The target is a type III secretion protein from Acetobacter.

Target sequence: MTMPAALPPTVQMIQSMHSSHLQLRLPALRRETILRLQACTRLTGKLSDLFPSETFQQPPAAQTACEALASQTSHVIMQAGYRMSALTYWRELAKHVDKHSVTLIDSALGAELRLSAIRLGAQLAGHSPSPLTSPPTSTSPTEPQVLIRTLTDFAHSCLARWHMTLRAEYRPVARLKLPATNLPQAAAGHFDPVILYVAQEITGHV

Starting nanobody, numbered sequentially along the chain: QVQLVESGGGLVQAGGSLRLSCAASGSISGFYKMGWYRQAPGKQRELVAAINIIGQLEYADSVKGRFTLSRDNAKNTVYLQMNSLKPEDTAVYYCNVLDDRDYWGQGTQVTVSS

In silico complex, binder last:
């Protein structure tokens, strides 16, 4: 889902950033209050006062799918990370066929993520060239908790790699779309193809 | 091994609001899904709202637009804001946390008078 096109740049940034940046600056407020304020167009101007004014400078027009991804909401961008990870680990997801494992994985990550990654991963693995590479680690098929943690960690590593490779003008915007905590170690560069693939899929940018 | 502390229930008139909270603690690996179920007298326990680790939300149709679930991962706490309450929302509300298995709170009574 893209941001509404008619909103001022400051409103778009506040409404699309990861809410943890607002929570950090308003630690006394309840989380649901932060979310309501973030969604409220009338109050966005006051929220923008919490940030340096240069925070809201628009980057130049996007030239790549990875740059276009930076204009998406934090929710879409975080989902993109999980999609990058699930596609990379599609074979490991396919190995967990017992009901307990499927129930736990689907409850944690959503069934559509698992099912679509298995389906699309199989299709992409047959292409030449494939955007997929071997995952950095393998997991035991009998321990779905290990797979969920591995997928989660790698999703964040993919987003750290995505952020690191952006032009300098895009890094501040992209940083606000990710949790306010320190970024994890970035994924290796040979994962750039799956990162680009998912960015293209989400943004339509070629 | 997981302990759940619920709060926020009570008696309210129709059209009113309540906020439930549930804090989870103990030996935990991930808190893969957190949310609320409810059970009215003589009825089966039903899902009210749940959120997973990637932020996907699930609401019962009967509460969509009136109830808002949010999660604070740093505190392992989930909140249910219940607005525009109806007598039909009267039930015991149970916090549910999925980690290695499902864990359940003791329940908190919500009573909506007409």
């Amino acid at each position: 889902m893209t941001m509404p096109a008619a909103l001022p740049p400051t409103v778009q940034m506040i409404q699309s950033m990861h809410s943890s940046h607002l929570q950090l600056r308003l630690p006394a407020l309840r989380r649901e209050t932060i979310l309501r304020l973030q969604a409220c167009t009338r109050l966005t101007g006051k929220l923008s006062d919490l940030f340096p004014s240069e925070t809201f400078q628009q980057p130049p027009a996007a030239q790549t799918a990875c740059e276009a991804l930076a204009s998406q909401t934090s929710h879409v961008i975080m989902q993109a990370g999980y999609r990058m990870s699930a596609l990379t680990y599609w074979r490991e997801l396919a190995k967990h066929v017992d009901k307990h494992s499927v129930t736990l994985i689907d409850s944690a990550l959503g069934a559509e993520l698992r099912l679509s990654a298995i389906r699309l991963g199989a299709q992409l693995a047959g292409h030449s060239p494939s955007p997929l590479t071997s995952p950095p680690t393998s997991t035991s098929p009998t321990e779905p908790q290990v797979l969920i943690r591995t997928l989660t960690d790698f999703a964040h590593s993919c987003l750290a790699r995505w952020h690191m490779t952006l032009r300098a003008e895009y890094r501040p915007v992209a940083r606000l779309k990710l949790p306010a905590t320190n970024l994890p170690q970035a994924a290796a560069g040979h994962f750039d193809p799956v990162i680009l693939y998912v960015a293209q899929e989400i943004t339509g940018h070629v | 091994q997981v302990q759940l502390v619920e709060s926020g229930g009570g008696l309210v008139q129709a059209g009113g609001s309540l906020r439930l909270s549930c804090a989870a603690s103990g030996s935990i690996s991930g808190f893969y899904k957190m949310g609320w179920y409810r059970q009215a007298p003589g009825k089966q326990r039903e899902l009210v709202a749940a959120i997973n680790i990637i932020g996907q939300l699930e609401y019962a149709d009967s509460v969509k637009g009136r109830f808002t679930l949010s999660r604070d991962n740093a505190k392992n706490t989930v909140y249910l804001q219940m607005n525009s309450l109806k007598p039909e929302d009267t039930a015991v509300y149970y916090c549910n946390v999925l980690d290695d298995r499902d864990y359940w709170g003791q329940g908190t009574q919500v009573t909506v008078s007409s």

Every structure and outcome described here is a computed prediction, and none has been measured in an experiment.

## Variant 1: L98S

Does L98S, in the binder's CDR3 loop, improve affinity for the target?

Result: No, predicted affinity drops sharply.

In the starting design, our first parent, Leu98 rests against the target's Leu104. With serine there, the binder has no reliably predicted position. A small polar side chain is probably a poor substitute in this greasy leucine pairing.

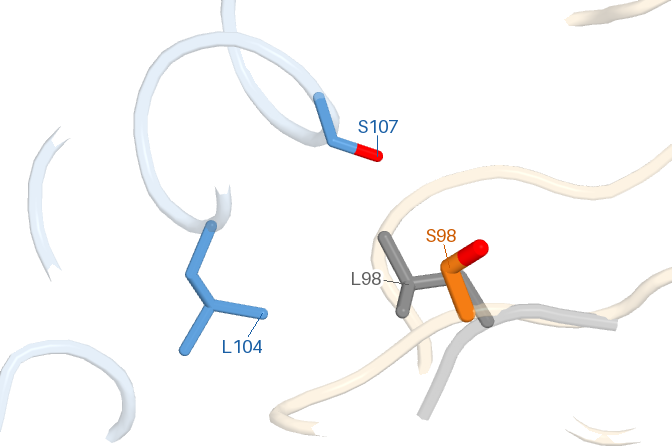
L98S near target Leu104 and Ser107, with the old side chain in gray, the new one in orange and target residues in blue. The close-ups each come from a single predicted structure, whose polar contacts are dashed; the text follows the consensus of the predictions, so the two can differ.

## Variant 2: K33L

What is the expected effect on binding of K33L, in CDR1?

Result: It is expected to diminish binding greatly.

The binder's Lys33 lies against target Ser107, while the leucine variant finds no convincing binding pose. Leucine is shorter, branched and uncharged, but that modest contact does not reveal which difference matters. Lysine stays.

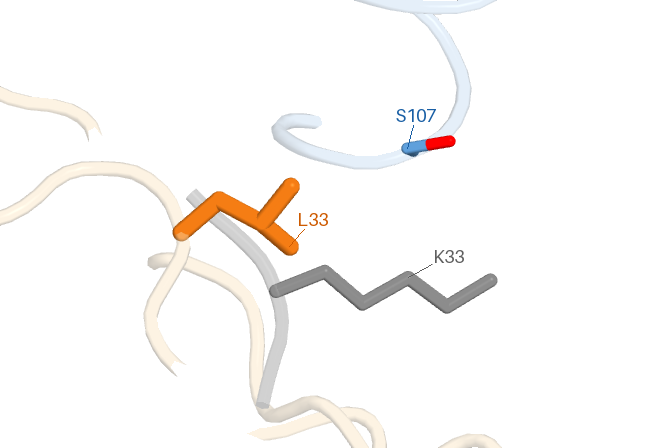
K33L beside target Ser107.

## Variant 3: G30R and I53L

Is a variant with G30R in CDR1 and I53L in CDR2 an improvement over the parent?

Result: Yes, it is a predicted improvement and becomes the new parent.

Binder position 30 has no stable target contact as either glycine or arginine. Leu53 keeps isoleucine's backbone hydrogen bond and packing with target Ala108, but leans on Thr152 in place of Leu109. Elsewhere, the binder's Asp100 gains contact with target Gln145. Leucine's different branching may fit better, though neither mutation can take the credit alone.

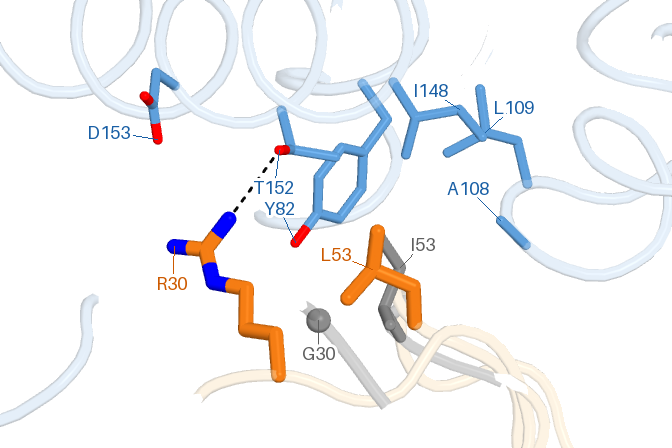
G30R and I53L, with target residues including Ala108, Leu109 and Thr152.

## Variant 4: R30H and K33M

What is the verdict on R30H plus K33M, both in CDR1: tighter, looser or the same binding?

Result: Much looser, by prediction.

In the parent, the binder's Arg30 has no lasting partner and Lys33 only grazes target Ser107. Yet the variant cannot be placed with confidence, which those contacts do little to explain. Losing Lys33 is a suspect, given K33L, but both mutations remove positive charge and their effects are not separated.

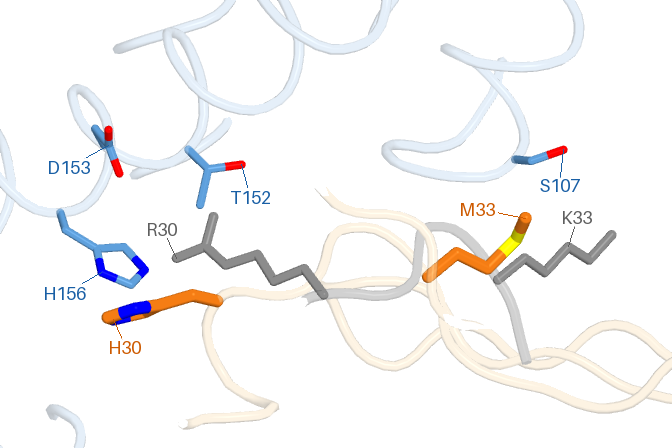
R30H and K33M, with target Ser107, Thr152, Asp153 and His156.

## Variant 5: Y32F

Would you expect Y32F, in CDR1, to destabilise the complex?

Result: No, the complex is predicted to be stabilised, and Phe32 is carried forward.

The binder's Tyr32 sits among target Leu104, Ala108, Gln145 and Ile148. Phenylalanine keeps all of them and also reaches Arg149. In CDR3, Asp99 forms a salt bridge with that arginine, while Asp100 lets go of target Gln145. Removing the hydroxyl may let the ring settle more comfortably on this largely nonpolar patch.

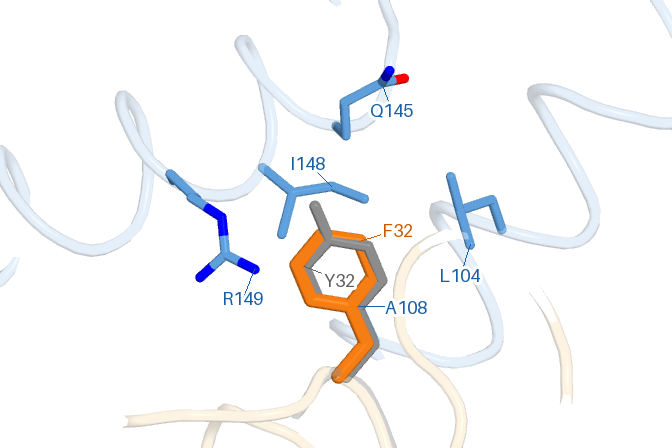
Y32F among target Leu104, Ala108, Gln145, Ile148 and Arg149.

## Variant 6: L53Q

Can you tell whether L53Q, in CDR2, improves affinity?

Result: It does not, as modelled affinity drops.

Gln53 keeps the backbone hydrogen bond to target Ala108 and the contact with Thr152, and even adds a hydrogen bond to that threonine. However, it loses leucine's packing against Ala108. A polar group must shed water to enter an interface, and the new bond probably fails to repay that cost and the lost packing.

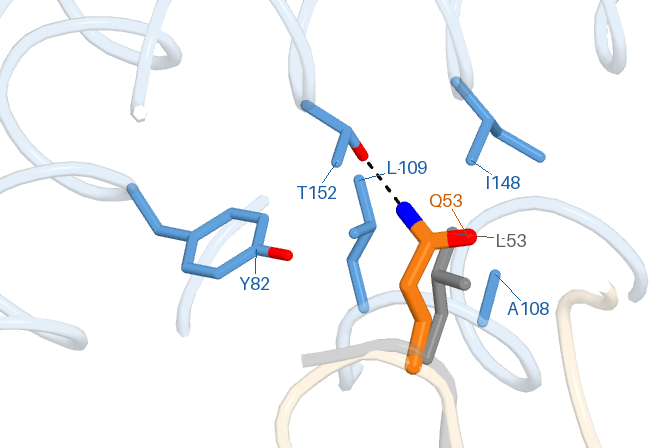
L53Q near target Ala108, Leu109 and Thr152.

## Variant 7: L53R

In short, how is L53R expected to affect binding?

Result: It is expected to weaken binding severely.

The parent's Leu53 nestles against target Ala108 and Thr152. With arginine in this CDR2 position, no dependable pose emerges. A long, charged side chain is presumably hard to accommodate where a compact hydrocarbon fits.

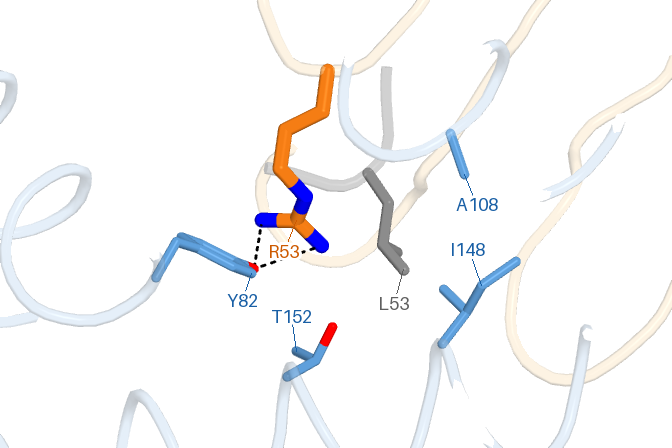
L53R with target Tyr82, Ala108, Ile148 and Thr152.

## Variant 8: Q56K

Is the CDR2 variant Q56K an improvement over the parent?

Result: No, it is a step backward in predicted binding.

The binder's Gln56 brushes target Leu109 and Gly110, whereas lysine holds no consistent contact. Nearby, Leu53 shifts from target Thr152 to Leu109. The added charge or a small movement of the loop could be responsible, but the contacts give no clear explanation.

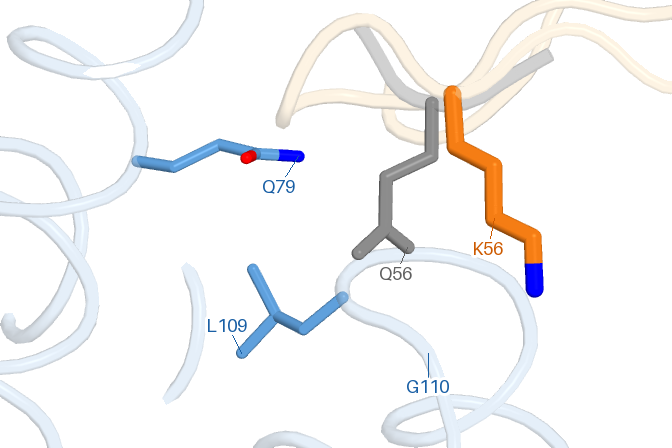
Q56K near target Gln79, Leu109 and Gly110.

## Variant 9: L53F

Does L53F make binding tighter, looser or the same?

Result: Far looser, according to the prediction.

Leu53 hydrogen bonds through its backbone to target Ala108 and touches both that residue and Thr152. Phenylalanine leaves the binder's placement uncertain. Being hydrophobic is evidently not enough here, and the rigid ring is probably too bulky for the space.

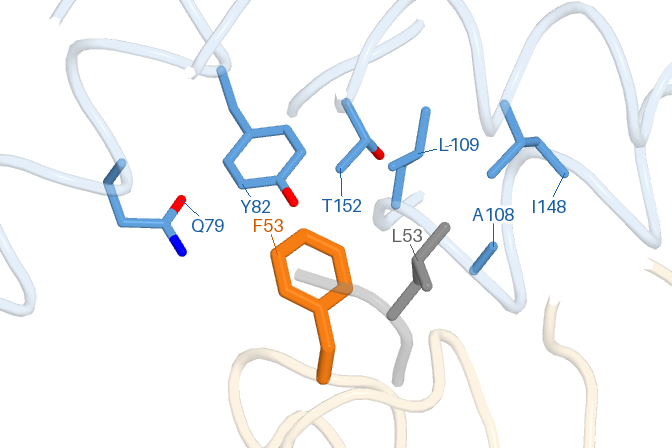
L53F with target Tyr82, Ala108, Leu109 and Thr152.

## Variant 10: N52K and L98K

Would you expect N52K in CDR2, together with L98K in CDR3, to destabilise the complex?

Result: Yes, strong destabilisation is predicted.

In the parent, Asn52 sits against target Ala108 and hydrogen bonds to its backbone, while Leu98 covers target Leu104. The variant has no trustworthy pose. Long, charged lysines replace both a short polar contact and a hydrophobic one, so either mutation could do the damage.

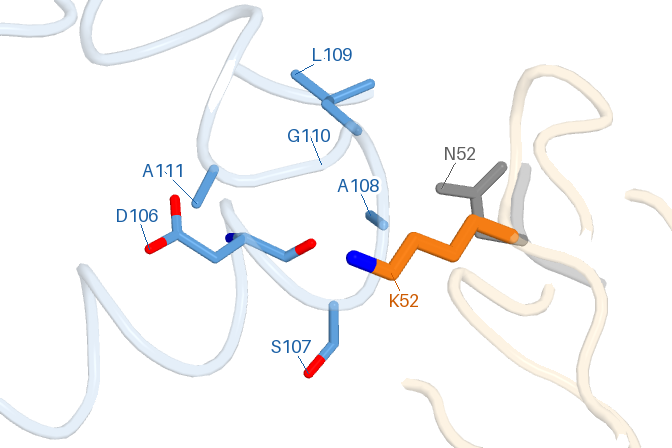
N52K, with the variant laid onto the parent's pose, beside target residues Asp106 to Ala111.

## Variant 11: F32P

Does F32P, in CDR1, improve the binder's affinity?

Result: No, computed affinity drops.

Proline still touches target Ala108 and Ile148, but loses the aromatic ring's reach to Leu104, Gln145 and Arg149. Elsewhere in the binder, Asn52 gains a hydrogen bond to the target's Ser107 backbone, Thr68 meets target Glu32, and Leu53 trades target Thr152 for Leu109. These adjustments apparently do not make up for the missing ring.

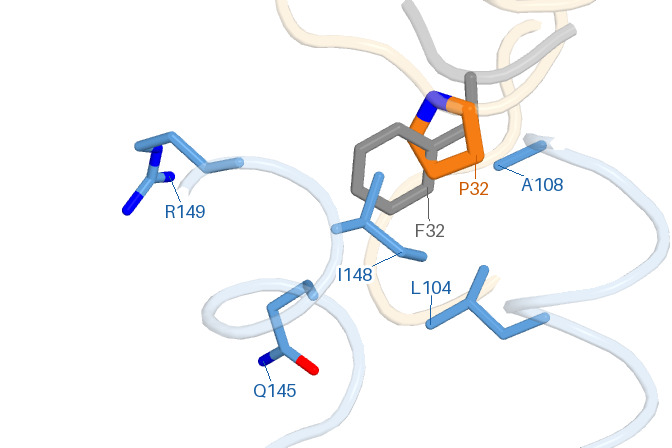
F32P with target Leu104, Ala108, Gln145, Ile148 and Arg149.

## Variant 12: N52W

What effect should we expect from N52W, in CDR2?

Result: It is expected to diminish binding greatly.

The binder's Asn52 uses its small amide to bond with the backbone of target Ala108. Tryptophan yields no credible bound arrangement. Its large ring system probably crowds a spot where the two chains come close, a reading that also fits the variant carrying Lys52.

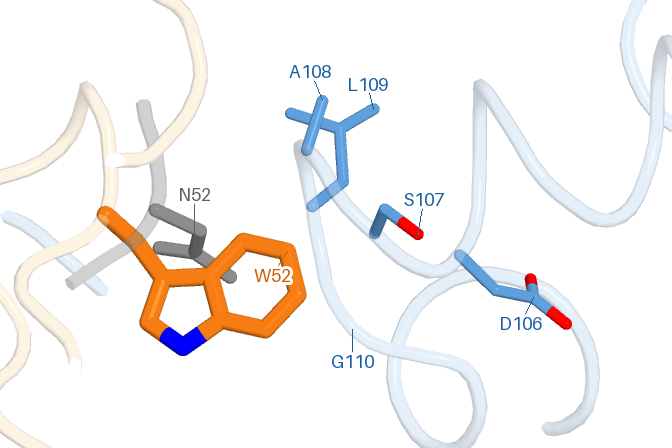
N52W beside target residues Asp106 to Gly110.

## Variant 13: L98A

Is L98A, in CDR3, an improvement over the parent?

Result: No, it is predicted to be a step backward.

Alanine loses leucine's contact with target Leu104 and finds no steady replacement. The binder's Leu53 also moves from target Thr152 to Leu109. Since alanine is still nonpolar, the result suggests that position 98 needs enough length to reach its partner.

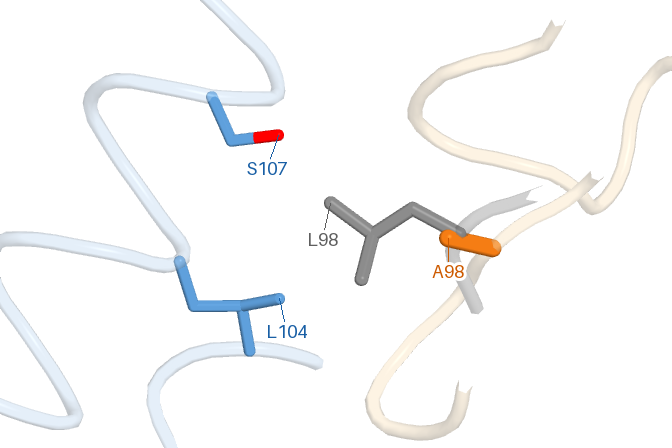
L98A near target Leu104 and Ser107.

## Variant 14: R30Q

What is your verdict on R30Q, in the binder's CDR1: tighter, looser or the same?

Result: Predicted binding is tighter, and this variant becomes the parent.

The binder's Arg30 only skims target Arg149, whereas Gln30 hydrogen bonds to it through its own backbone. Removing a positive charge beside another may let the loop approach more closely. The binder's Asn52 also gains a bond to the target's Ser107 backbone, and Leu53 switches from target Thr152 to Leu109. Both shifts also appear with F32P, so they do not guarantee a gain.

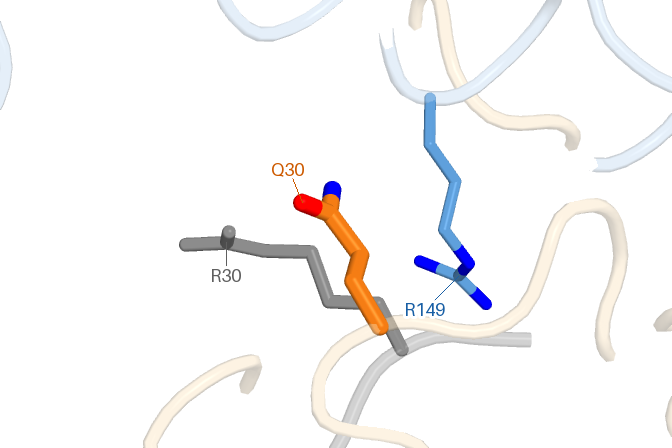
R30Q beside target Arg149.

## Variant 15: F32I

Would you expect F32I, in CDR1, to destabilise the complex?

Result: Yes, the modelled complex is much less stable.

Isoleucine keeps target Leu104, Ala108 and Ile148 and adds Ser107, but gives up Gln145 and Arg149. That arginine also loses its salt bridge with binder Asp99 and its hydrogen bond with Gln30, which now simply rests against it. Leu53 slips off target Leu109 as well. The phenylalanine ring may help organise the neighbouring contacts in a way that a shorter, branched side chain cannot.

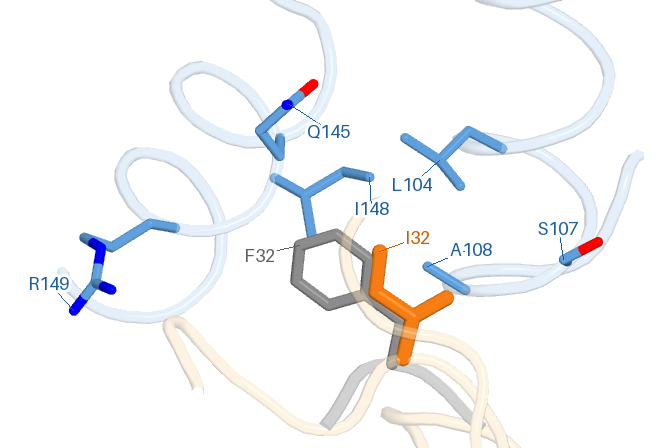
F32I among target Leu104, Ser107, Ala108, Gln145, Ile148 and Arg149.

## Variant 16: F32S and L98Q

Does combining F32S in CDR1 with L98Q in CDR3 improve affinity?

Result: No, predicted affinity falls steeply.

Ser32 retains only target Ala108, and Gln98 exchanges packing against target Leu104 for a hydrogen bond to Ser107. Hydrogen bonds from binder Gln30, Asn52 and Ile54 to target Arg149, Ser107 and Gln79, respectively, disappear. Both mutations take hydrophobic cover away from Leu104, a plausible cause, though their shares of the loss are unknown.

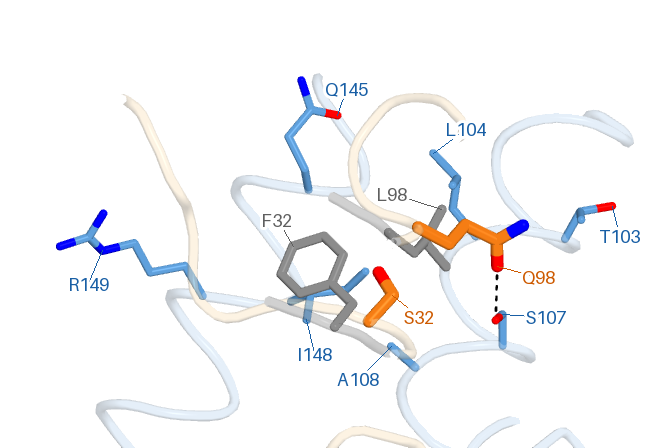
F32S and L98Q, with target residues including Leu104, Ser107, Ala108 and Arg149.

## Variant 17: I54R

What is the expected effect of I54R, in CDR2?

Result: It is expected to have essentially no effect on binding, so the parent keeps Ile54.

Arginine preserves isoleucine's backbone hydrogen bond to target Gln79 and its packing with Gln79, Tyr82 and Leu109. It also reaches Leu113 and adds hydrogen bonds to Gln79 and the Leu109 backbone. Binder Ser70 gains a bond to target Glu32, while Asn52 loses its bond to target Ser107. Arginine's hydrocarbon stem may stand in for isoleucine, with the extra bonds offset by the cost of shedding water.

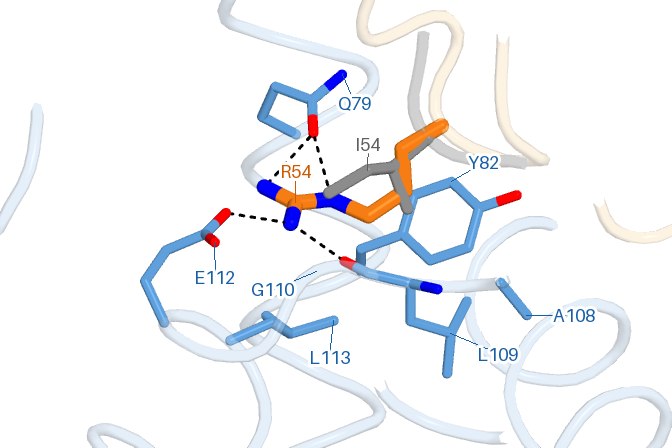
I54R with target Gln79, Tyr82, Leu109 and Leu113.

## The best design

The best design is variant 14, which differs from the start by G30Q, Y32F and I53L. Its predicted binding is far better than the starting nanobody's, and its interface is modelled with confidence.

Final sequence: QVQLVESGGGLVQAGGSLRLSCAASGSISQFFKMGWYRQAPGKQRELVAAINLIGQLEYADSVKGRFTLSRDNAKNTVYLQMNSLKPEDTAVYYCNVLDDRDYWGQGTQVTVSS

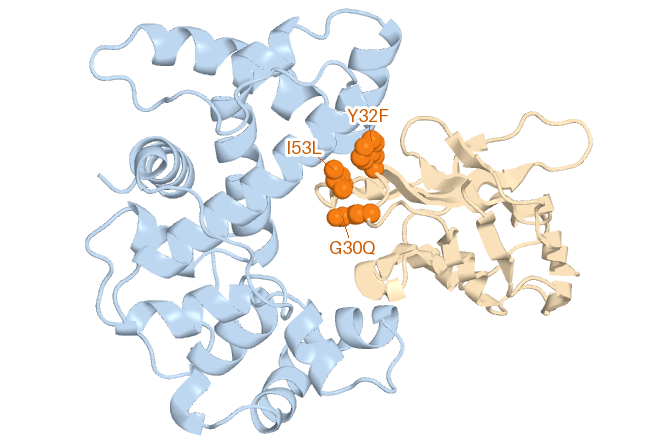
The whole final complex, with the target in pale blue, the binder in pale orange and side chains that differ from the start as orange spheres.

## What this target wants from a binder

The predictions favor well-fitted hydrophobic side chains over the target's Leu104, Ala108, Leu109 and Ile148. On the binder, that means phenylalanine at 32, leucine at 98 and a medium-sized aliphatic residue such as leucine at 53, whose backbone bonds to Ala108.

Around this core, they favor a compact asparagine at binder position 52, next to the target's backbone, and neutral glutamine over arginine at 30, where the binder's backbone joins Asp99 in holding target Arg149. Position 54 accepts isoleucine or arginine against target Gln79, Tyr82 and Leu109. The framework adds a salt bridge from Arg19 to target Glu32 and contacts from Ser70 and Arg71 to target Arg31, though no mutation tests these.

The predictions argue against small or polar residues at binder positions 32 and 98, polar, charged or aromatic ones at 53, bulky ones at 52, and lysine at 56. They also favor keeping Lys33 despite its light contact. Extra hydrogen bonds alone are a poor guide, since the variants that gain them while giving up this core packing are predicted to bind less well.